The target is an SCP domain-containing protein from Actinomycetota.

Target sequence: MYCGVNVLRGAFRLASVRGNGPLNRSSLLKVNAVRRCGFSHTPCGMSFMATFRRAGYLPARALGENLAWGQAELGSPLQTLAAWLESPPHRANLLSGRWRDLGIAVQQGRIFGHDDVSLWVMEFGRR

Starting antibody Fv, numbered sequentially along each chain: VH: DVQLQESGPGLVKPSQSLSLTCSVTGYSITSAAVWNWIRQFPGNKLEWMGYIDGDGVTLYNPSLKNRVSITRDTSKNQFFLKLNSVTAEDTARYYCTRNYSHSSYWGQGTLVTVSA VL: DIVMTQSQKFMSTSVGDRVSITCKASQNIGSYLAWYQQKPGQSPKLLIYSASNRYTGVPDRFTGSGSGTDFTLTINNMKSEDLADYFCQQPYSDTTTFGAGTKLELK

Backbone model:
């Protein structure tokens, strides 16, 4: 997934984003909450920023997030990126020059009442 | 259906503490959600006071942190507001609410008047 | 704290009108904004979450738009039951904040 994002950004002549430990932790906290509480940027009633704060990423100048889930091949890294590129707000996050940092997490299994689901959280940031 | 009901004294004297109870039915307060206290002043301004989540973790509005505490009794499925050292500026309608991913349930609210 | 500004406290309108209520955030909050409706004697009710998604049971005539700092709630074909106070709210930060509200009134 990291390589795919930076290949995509390079094709659009954007600077690469760097993998970031705190954003990976934030993404993991978010994907666990989304799995438990439903598909939302504010799962379980938490604020959008809550996982970024808990993970130690804040303060930040800018934050962004893409969420997706899909069954079988539709949940693959490549298909997930393709789906985000076809969605204007998700594409805007992938191709924004605002970010320096990237975090990624995925959960696989029976999710939202469906078998063979991949649930993705991708988080963007600039400190 | 989730229902929330506020209860407590409607009149509190200045310098005393305001104590309210939110009784919750149809959903466990230990389940994943955020349980808030929000007040509405004369003139309709809304202020979030704080929450307790399903794990018992609290967070308070920094403007109130020295005066406010939120607790719960999981066996009664209730959570509580305590606001210390009240003044007339604390006169408001107090709501308890439950926030979940795409939903927000509000009680009917209870009016608390702070007056000598 | 993130300040939410609703510049119009009152708006006069007529049944059948298209009404737009604005909300401005003091910083970029993405699309993490909610709209609430409060009728006299009632608690606030959620209308719109995530800037543009209608909550369950909300009529199609309510639409939310905007991102970043500028947000709009639009009521198409205004009905008498839509006369209420409208509040924006940001769930972006841990300290959630509300706009001061906009009251819709009949001309």
């Amino acid at each position: 997934m990291y390589c795919g994002v930076n290949v995509l950004r390079g094709a659009f002549r954007l600077a690469s984003v760097r993998g970031n430990g705190p954003l990976n932790r934030s993404s993991l906290l978010k994907v666990n909450a989304v799995r438990r509480c439903g598909f939302s940027h504010t799962p379980c009633g938490m604020s959008f920023m809550a996982t970024f704060r808990r993970a130690g990423y804040l303060p930040a100048r800018a934050l962004g997030e893409n969420l997706a889930w899909g069954q079988a091949e539709l949940g693959s890294p490549l298909q997930t990126l393709a789906a985000w590129l076809e969605s204007p707000p998700h594409r805007a996050n992938l191709l924004s020059g605002r970010w320096r940092d990237l975090g990624i997490a995925v959960q696989q299994g029976r999710i939202f009442g469906h078998d063979d689901v991949s649930l993705w959280v991708m988080e963007f940031g600039r400190r | 259906d989730v229902q929330l009901q506020e209860s407590g004294p409607g009149l509190v004297k200045p310098s005393q503490s305001l104590s309210l109870t939110c009784s919750v039915t149809g959903y466990s307060i230990t389940s994943a959600a955020v349980w808030n206290w929000i007040r509405q002043f004369p003139g309709n301004k809304l202020e979030w006071m704080g929450y307790i989540d399903g794990d018992g973790v609290t967070l308070y509005n920094p403007s109130l942190k020295n005066r406010v505490s939120i607790t719960r009794d999981t066996s009664k499925n209730q959570f509580f507001l305590k606001l210390n050292s009240v003044t007339a500026e604390d006169t408001a309608r107090y709501y308890c609410t439950r926030n979940y991913s795409h939903s927000s349930y509000w009680g009917q609210g209870t009016l608390v008047t702070v007056s000598a | 704290d993130i300040v939410m500004t609703q510049s119009q406290k009152f708006m006069s309108t007529s049944v059948g009108d298209r009404v737009s209520i604005t909300c401005k955030a003091s910083q970029n909050i993405g699309s993490y904004l909610a709209w609430y409706q409060q009728k006299p004697g009632q608690s606030p009710k959620l209308l719109i979450y995530s800037a543009s998604n209608r909550y369950t049971g909300v009529p199609d005539r309510f639409t939310g738009s905007g991102s970043g700092t500028d947000f709009t709630l639009t009521i198409n074909n205004m009905k008498s039951e839509d006369l209420a106070d409208y509040f924006c709210q940001q769930p972006y930060s841990d300290t959630t904040t509300f706009g001061a509200g906009t009251k819709l009134e009949l001309k």

All structures and binding effects described here come from computational prediction, not measurement.

The first variant pairs light-chain Y32F with light-chain P91Y. The predicted verdict is a gain. In CDR-L1, F32 keeps the tyrosine's packing against target H41 and F48 and adds T42. In CDR-L3, Y91 retains the backbone hydrogen bond to target F48 and also rests on T42. Fuller coverage of this target loop may explain the gain, though neither substitution is tested alone. Both enter the template, the design on which subsequent variants are built.

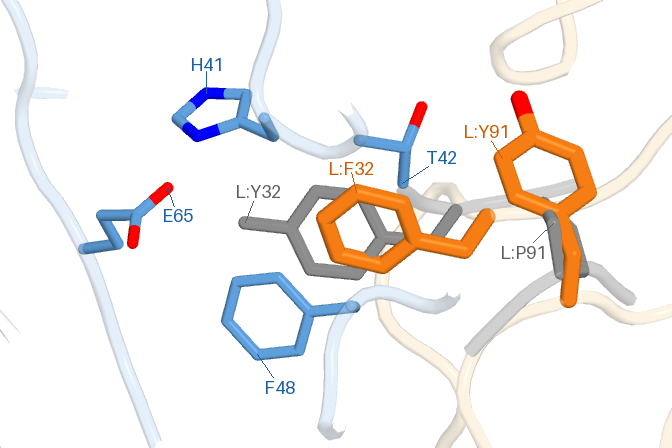
Light-chain Y32F and P91Y beside target H41, T42, F48 and E65, with old side chains in gray, new ones in orange and target residues in blue. Throughout, dashed lines are the polar contacts of just the one model drawn; the text counts only contacts that most of the models share.

Modeling suggests that, with heavy-chain Y100L and light-chain D94L, the binder loses affinity. Y100, in CDR-H3, packs against target C37 and C44 and hydrogen-bonds to the C37 backbone, whereas leucine only grazes C44 and G45. D94, in CDR-L3, hydrogen-bonds to target S47 and forms a salt bridge with R53. Leucine there lies against M49 and R53 but can supply neither polar interaction. Either change could be costly, and the template stands.

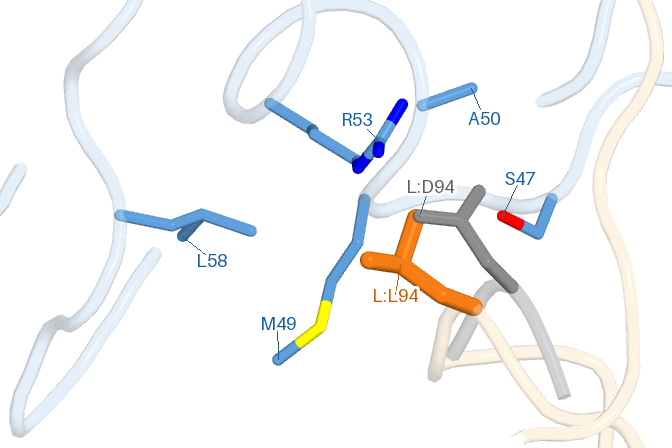
Light-chain D94L with target S47, M49, A50, R53 and L58.

The expected effect of heavy-chain L59Y with light-chain S31E is beneficial. In CDR-H2, L59 hardly reaches target R53, while tyrosine packs against it, as a flat ring readily does with arginine. E31 brushes target H41, where serine had no lasting contact. Light-chain D94 also gains a backbone hydrogen bond to target S47 and packing on A50. The improvement may be shared among these changes, and both substitutions are kept.

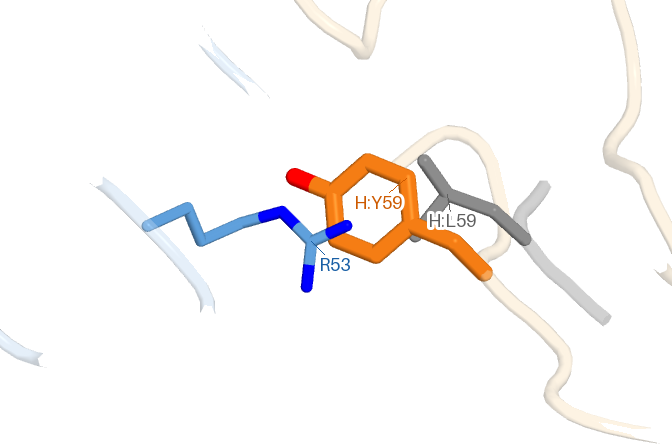
Heavy-chain L59Y with target R53.

Computationally, the binder carrying light-chain F32N and D94E binds comparably to the template. The small, polar N32 gives up the ring's packing on target H41, T42 and F48, retaining only glancing contact with the last two. E94 preserves the salt bridge to target R53 and the backbone hydrogen bond to S47, although the side-chain bond to S47 disappears, as does a bond from heavy-chain Y51 to R53. The contacts do not explain why these losses cost so little. Neither substitution is adopted.

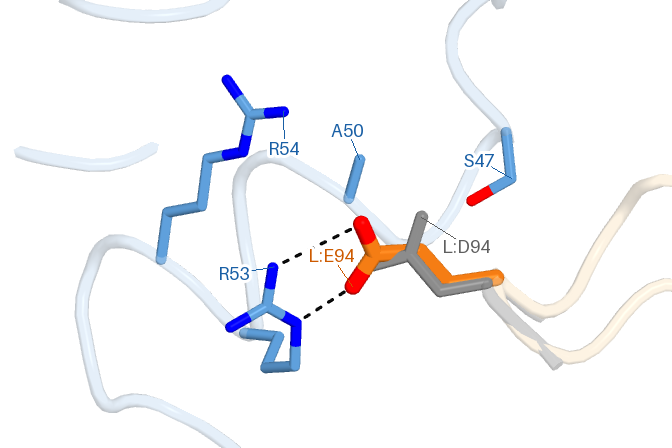
Light-chain D94E with target S47, A50, R53 and R54.

For heavy-chain N99G with light-chain D94Y, the computed verdict is a large loss. No reliable complex emerges, so only the former contacts can be read. N99, in CDR-H3, lightly touches target C44 and G45, and glycine may loosen its loop. Tyrosine at 94 puts a bulky, neutral ring where a carboxylate engaged target S47 and R53. Both are plausible causes, and the template is unchanged.

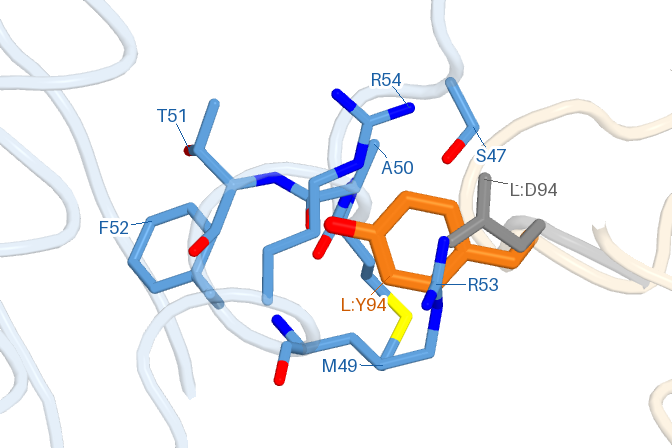
Light-chain D94Y, laid onto the template's pose, with target S47, M49, A50, T51, F52, R53 and R54.

Upon heavy-chain D55T and Y100F, the modeled affinity falls. D55, in CDR-H2, forms a salt bridge with target R36, while threonine finds no stable partner. F100 packs against target C37 and C44 as tyrosine does, but lacks a hydroxyl for hydrogen bonding. The lost charge pair is the more visible change, though the pairing leaves its share uncertain. Both substitutions are set aside.

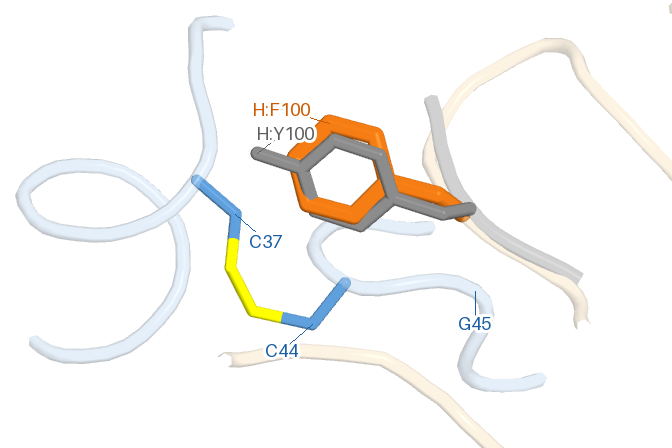
Heavy-chain Y100F with target C37, C44 and G45.

The predicted effect of heavy-chain A32V with light-chain Y92F is strongly detrimental. In CDR-H1, A32 fits against target R36 and C44, whereas the branched valine contacts C37 and C44. In CDR-L3, F92 still packs on target F48 and M49 and reaches L63, but keeps its backbone hydrogen bonding only with M49. Crowding at heavy-chain 32 could shift the binder enough to disturb this pairing. The template stays as it is.

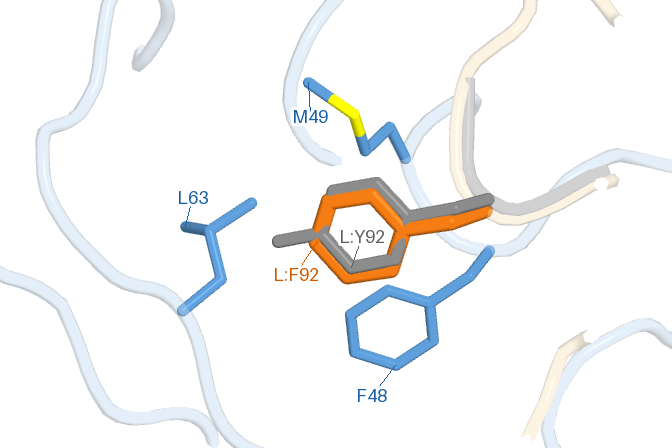
Light-chain Y92F with target F48, M49 and L63.

In the calculations, the binder carrying heavy-chain V57E and light-chain G30K compares favorably with the template. Position 57, in CDR-H2, only skims target R54 as either valine or glutamate. In CDR-L1, G30 has no persistent contact, but lysine packs against target F48 and hydrogen-bonds to the backbone of L63, in a strand. Its long hydrocarbon stem and terminal amine suit an aromatic surface with a backbone carbonyl nearby. Lysine makes the evident new contacts, although its effect is not isolated, and both substitutions join the template.

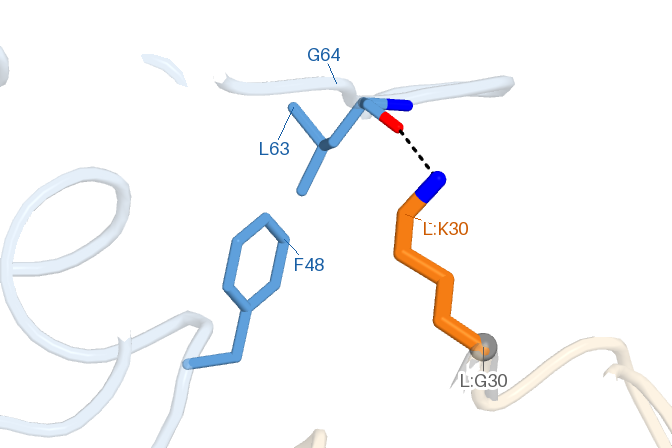
Light-chain G30K with target F48, L63 and G64.

Heavy-chain A32L and E57P are assessed together, and the predicted verdict is a large loss. Leucine keeps alanine's contacts with target R36 and C44 and adds C37, while the hydrogen bond to the C37 backbone passes from heavy-chain Y100 to S101. Proline drops the faint contact with target R54 and may strain CDR-H2. As with valine, enlarging position 32 accompanies a steep decline, which suggests that room there is limited. The template is retained.

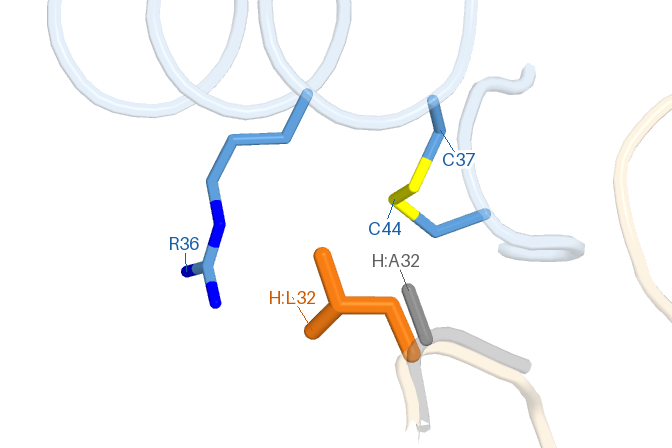
Heavy-chain A32L with target R36, C37 and C44.

Modeling suggests that, upon heavy-chain E57K and light-chain Y92R, the binder loses much of its affinity. The complex cannot be placed with confidence. Lysine brings positive charge near target R54, and arginine replaces a ring that packed against target F48 and M49. Repulsion and poorer nonpolar packing are both possible explanations, and neither substitution is kept.

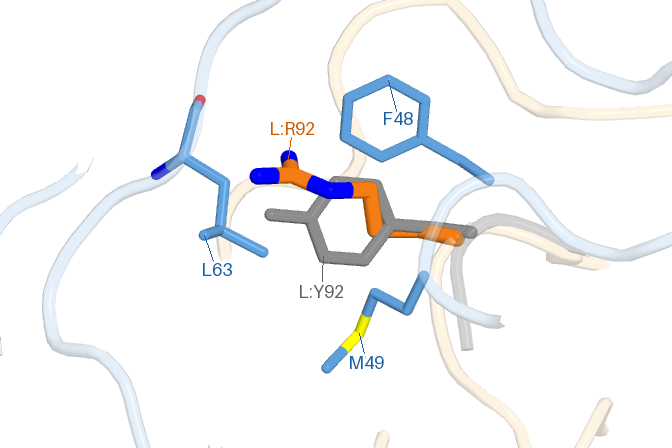
Light-chain Y92R, laid onto the template's pose, with target F48, M49 and L63.

The expected effect of heavy-chain Y100W with light-chain Y92R is strongly detrimental. Tryptophan packs on target C37 but loses tyrosine's contact with C44 and its hydrogen bond to the C37 backbone. R92 still lies against target F48 and M49, yet its backbone bond to F48 is gone, and light-chain K30 no longer packs on that residue. Both regions of the interface appear disturbed, and the template stands.

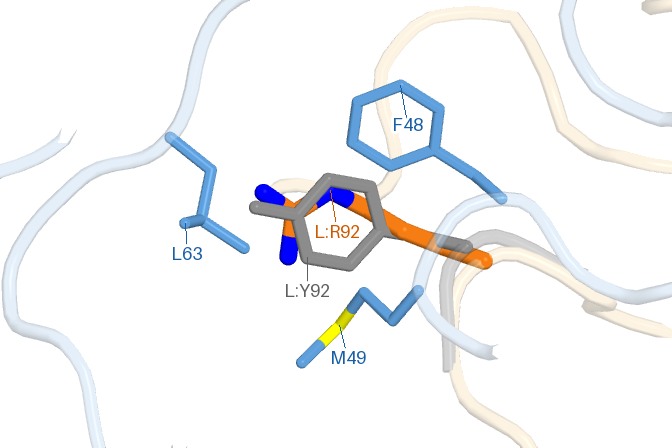
Light-chain Y92R with target F48, M49 and L63.

Computationally, the binder carrying heavy-chain D55S and light-chain Y92R binds far less well than the template. Serine forfeits the salt bridge to target R36. Heavy-chain Y100 loses its packing on target C44 and cedes the C37 hydrogen bond to S101. Around target F48, the backbone bond from light-chain 92 and the packing of K30 vanish again. Y92R accompanies a large loss with each of three different partners, making it the likely common cause. This variant is also discarded.

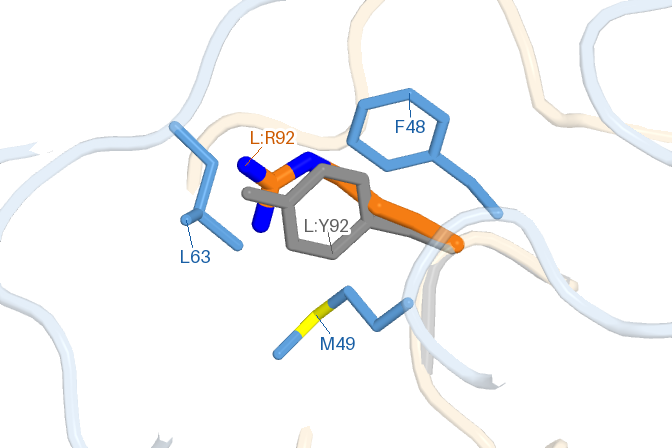
Light-chain Y92R beside target F48, M49 and L63.

For light-chain E31D with D94F, the computed verdict is a large loss, with no dependable binding arrangement. E31D shortens an acidic side chain that scarcely meets target H41. D94F removes the carboxylate that engages target S47 and R53, at a position that also packs on A50. Given the results with leucine and tyrosine, losing the acid at 94 is the likelier explanation. The template is unchanged.

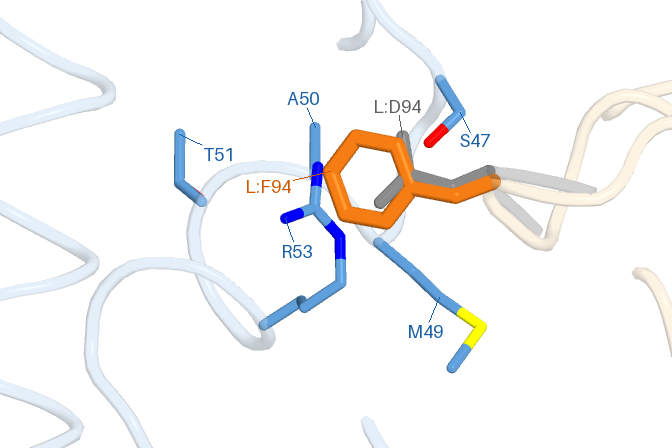
Light-chain D94F, laid onto the template's pose, with target S47, M49, A50, T51 and R53.

With heavy-chain Y59F and N99D, modeling suggests that the binder retains its affinity. F59 packs against target R53 just as tyrosine does, so the hydroxyl seems dispensable. Aspartate, close to asparagine in shape, trades packing on target G45 for light contact with C44 and G45. Neither substitution is carried forward.

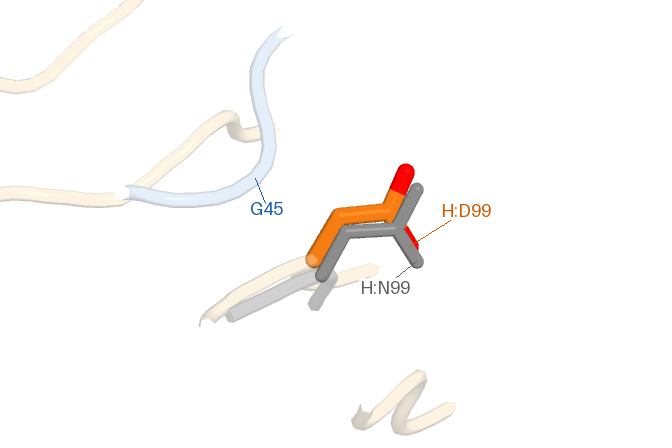
Heavy-chain N99D with target G45.

For heavy-chain Y59F with light-chain Y92F, little effect on affinity is expected. F59 stays against target R53, and F92 preserves both the packing and the backbone hydrogen bonds with target F48 and M49. This tolerance points to heavy-chain A32V as the main liability in the earlier Y92F variant. The heavy-chain D55 salt bridge to target R36 and the Y100 bond to target C37 also disappear without evident cost, so neither looks essential. The template is retained.

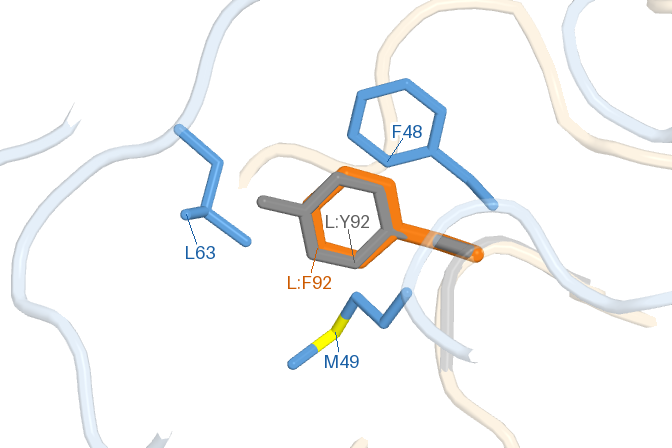
Light-chain Y92F with target F48, M49 and L63.

In the calculations, the binder carrying light-chain Y91S and D94E binds about as well as the template. Serine loses the packing on target T42 but keeps the backbone hydrogen bond to F48, which requires no particular side chain. E94 again holds the salt bridge to target R53, while the side-chain bond to S47 and the heavy-chain Y51 bond to R53 are lost. Charge at 94 seems to matter more than exact length. Neither substitution is adopted.

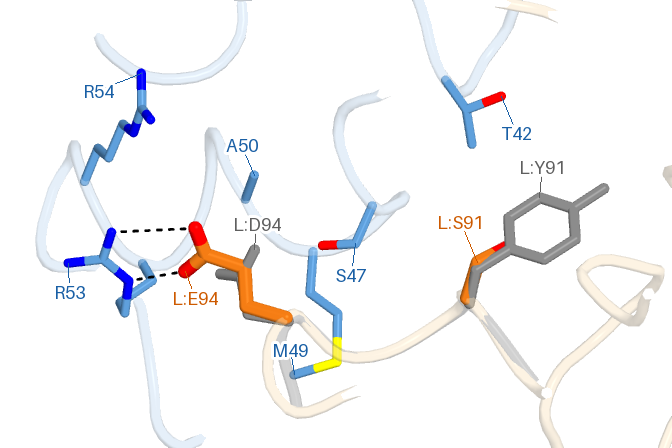
Light-chain D94E and Y91S with target T42, S47, M49, A50, R53 and R54.

The best design is therefore the template completed by the eighth variant, with heavy-chain V57E and L59Y and light-chain G30K, S31E, Y32F and P91Y. It is predicted to bind far better than the starting antibody, through a confidently modeled interface.

Final sequence: VH: DVQLQESGPGLVKPSQSLSLTCSVTGYSITSAAVWNWIRQFPGNKLEWMGYIDGDGETYYNPSLKNRVSITRDTSKNQFFLKLNSVTAEDTARYYCTRNYSHSSYWGQGTLVTVSA VL: DIVMTQSQKFMSTSVGDRVSITCKASQNIKEFLAWYQQKPGQSPKLLIYSASNRYTGVPDRFTGSGSGTDFTLTINNMKSEDLADYFCQQYYSDTTTFGAGTKLELK

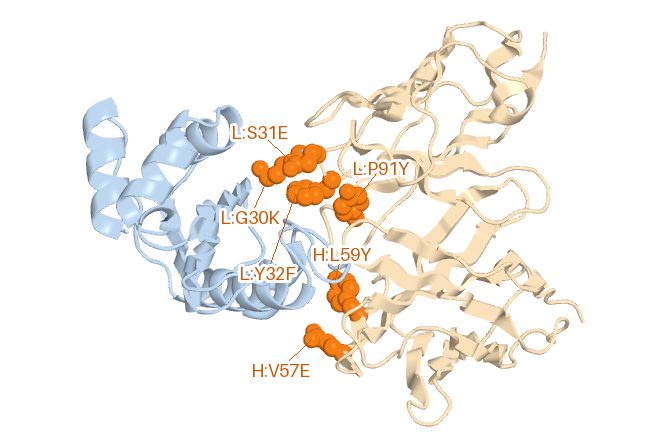
The whole final complex, with the target in pale blue, the binder in pale orange and the side chains that differ from the start as orange spheres.

The predictions favor a binder that grips the target loop from H41 to F48 and the helical residues on either side. Light-chain CDR-L3 is central. The backbones of positions 91 and 92 pair with target F48 and, for 92, M49. Position 92 does best with tyrosine or phenylalanine, and position 94 with aspartate or glutamate facing target R53. Light-chain K30 extends the interface to target L63. Rings at light-chain 32 and 91 cover target T42, although each can be replaced in a variant of similar predicted affinity.

On the heavy chain, the predictions favor a small alanine at 32 against target R36 and C44, tyrosine at 100 over target C37 and C44, and an aromatic ring at 59 against target R53. Heavy-chain D53 and D55 complement target R54 and R36, while Y51 hydrogen-bonds to R53, and V34 and N99 rest on target G45.

Since all substitutions come in pairs, the cautions are inferences. The strongest are against arginine at light-chain 92, nonpolar or aromatic residues at light-chain 94, and added bulk at heavy-chain 32. Replacements of heavy-chain D55 or Y100 also appear only in variants with weaker predicted binding.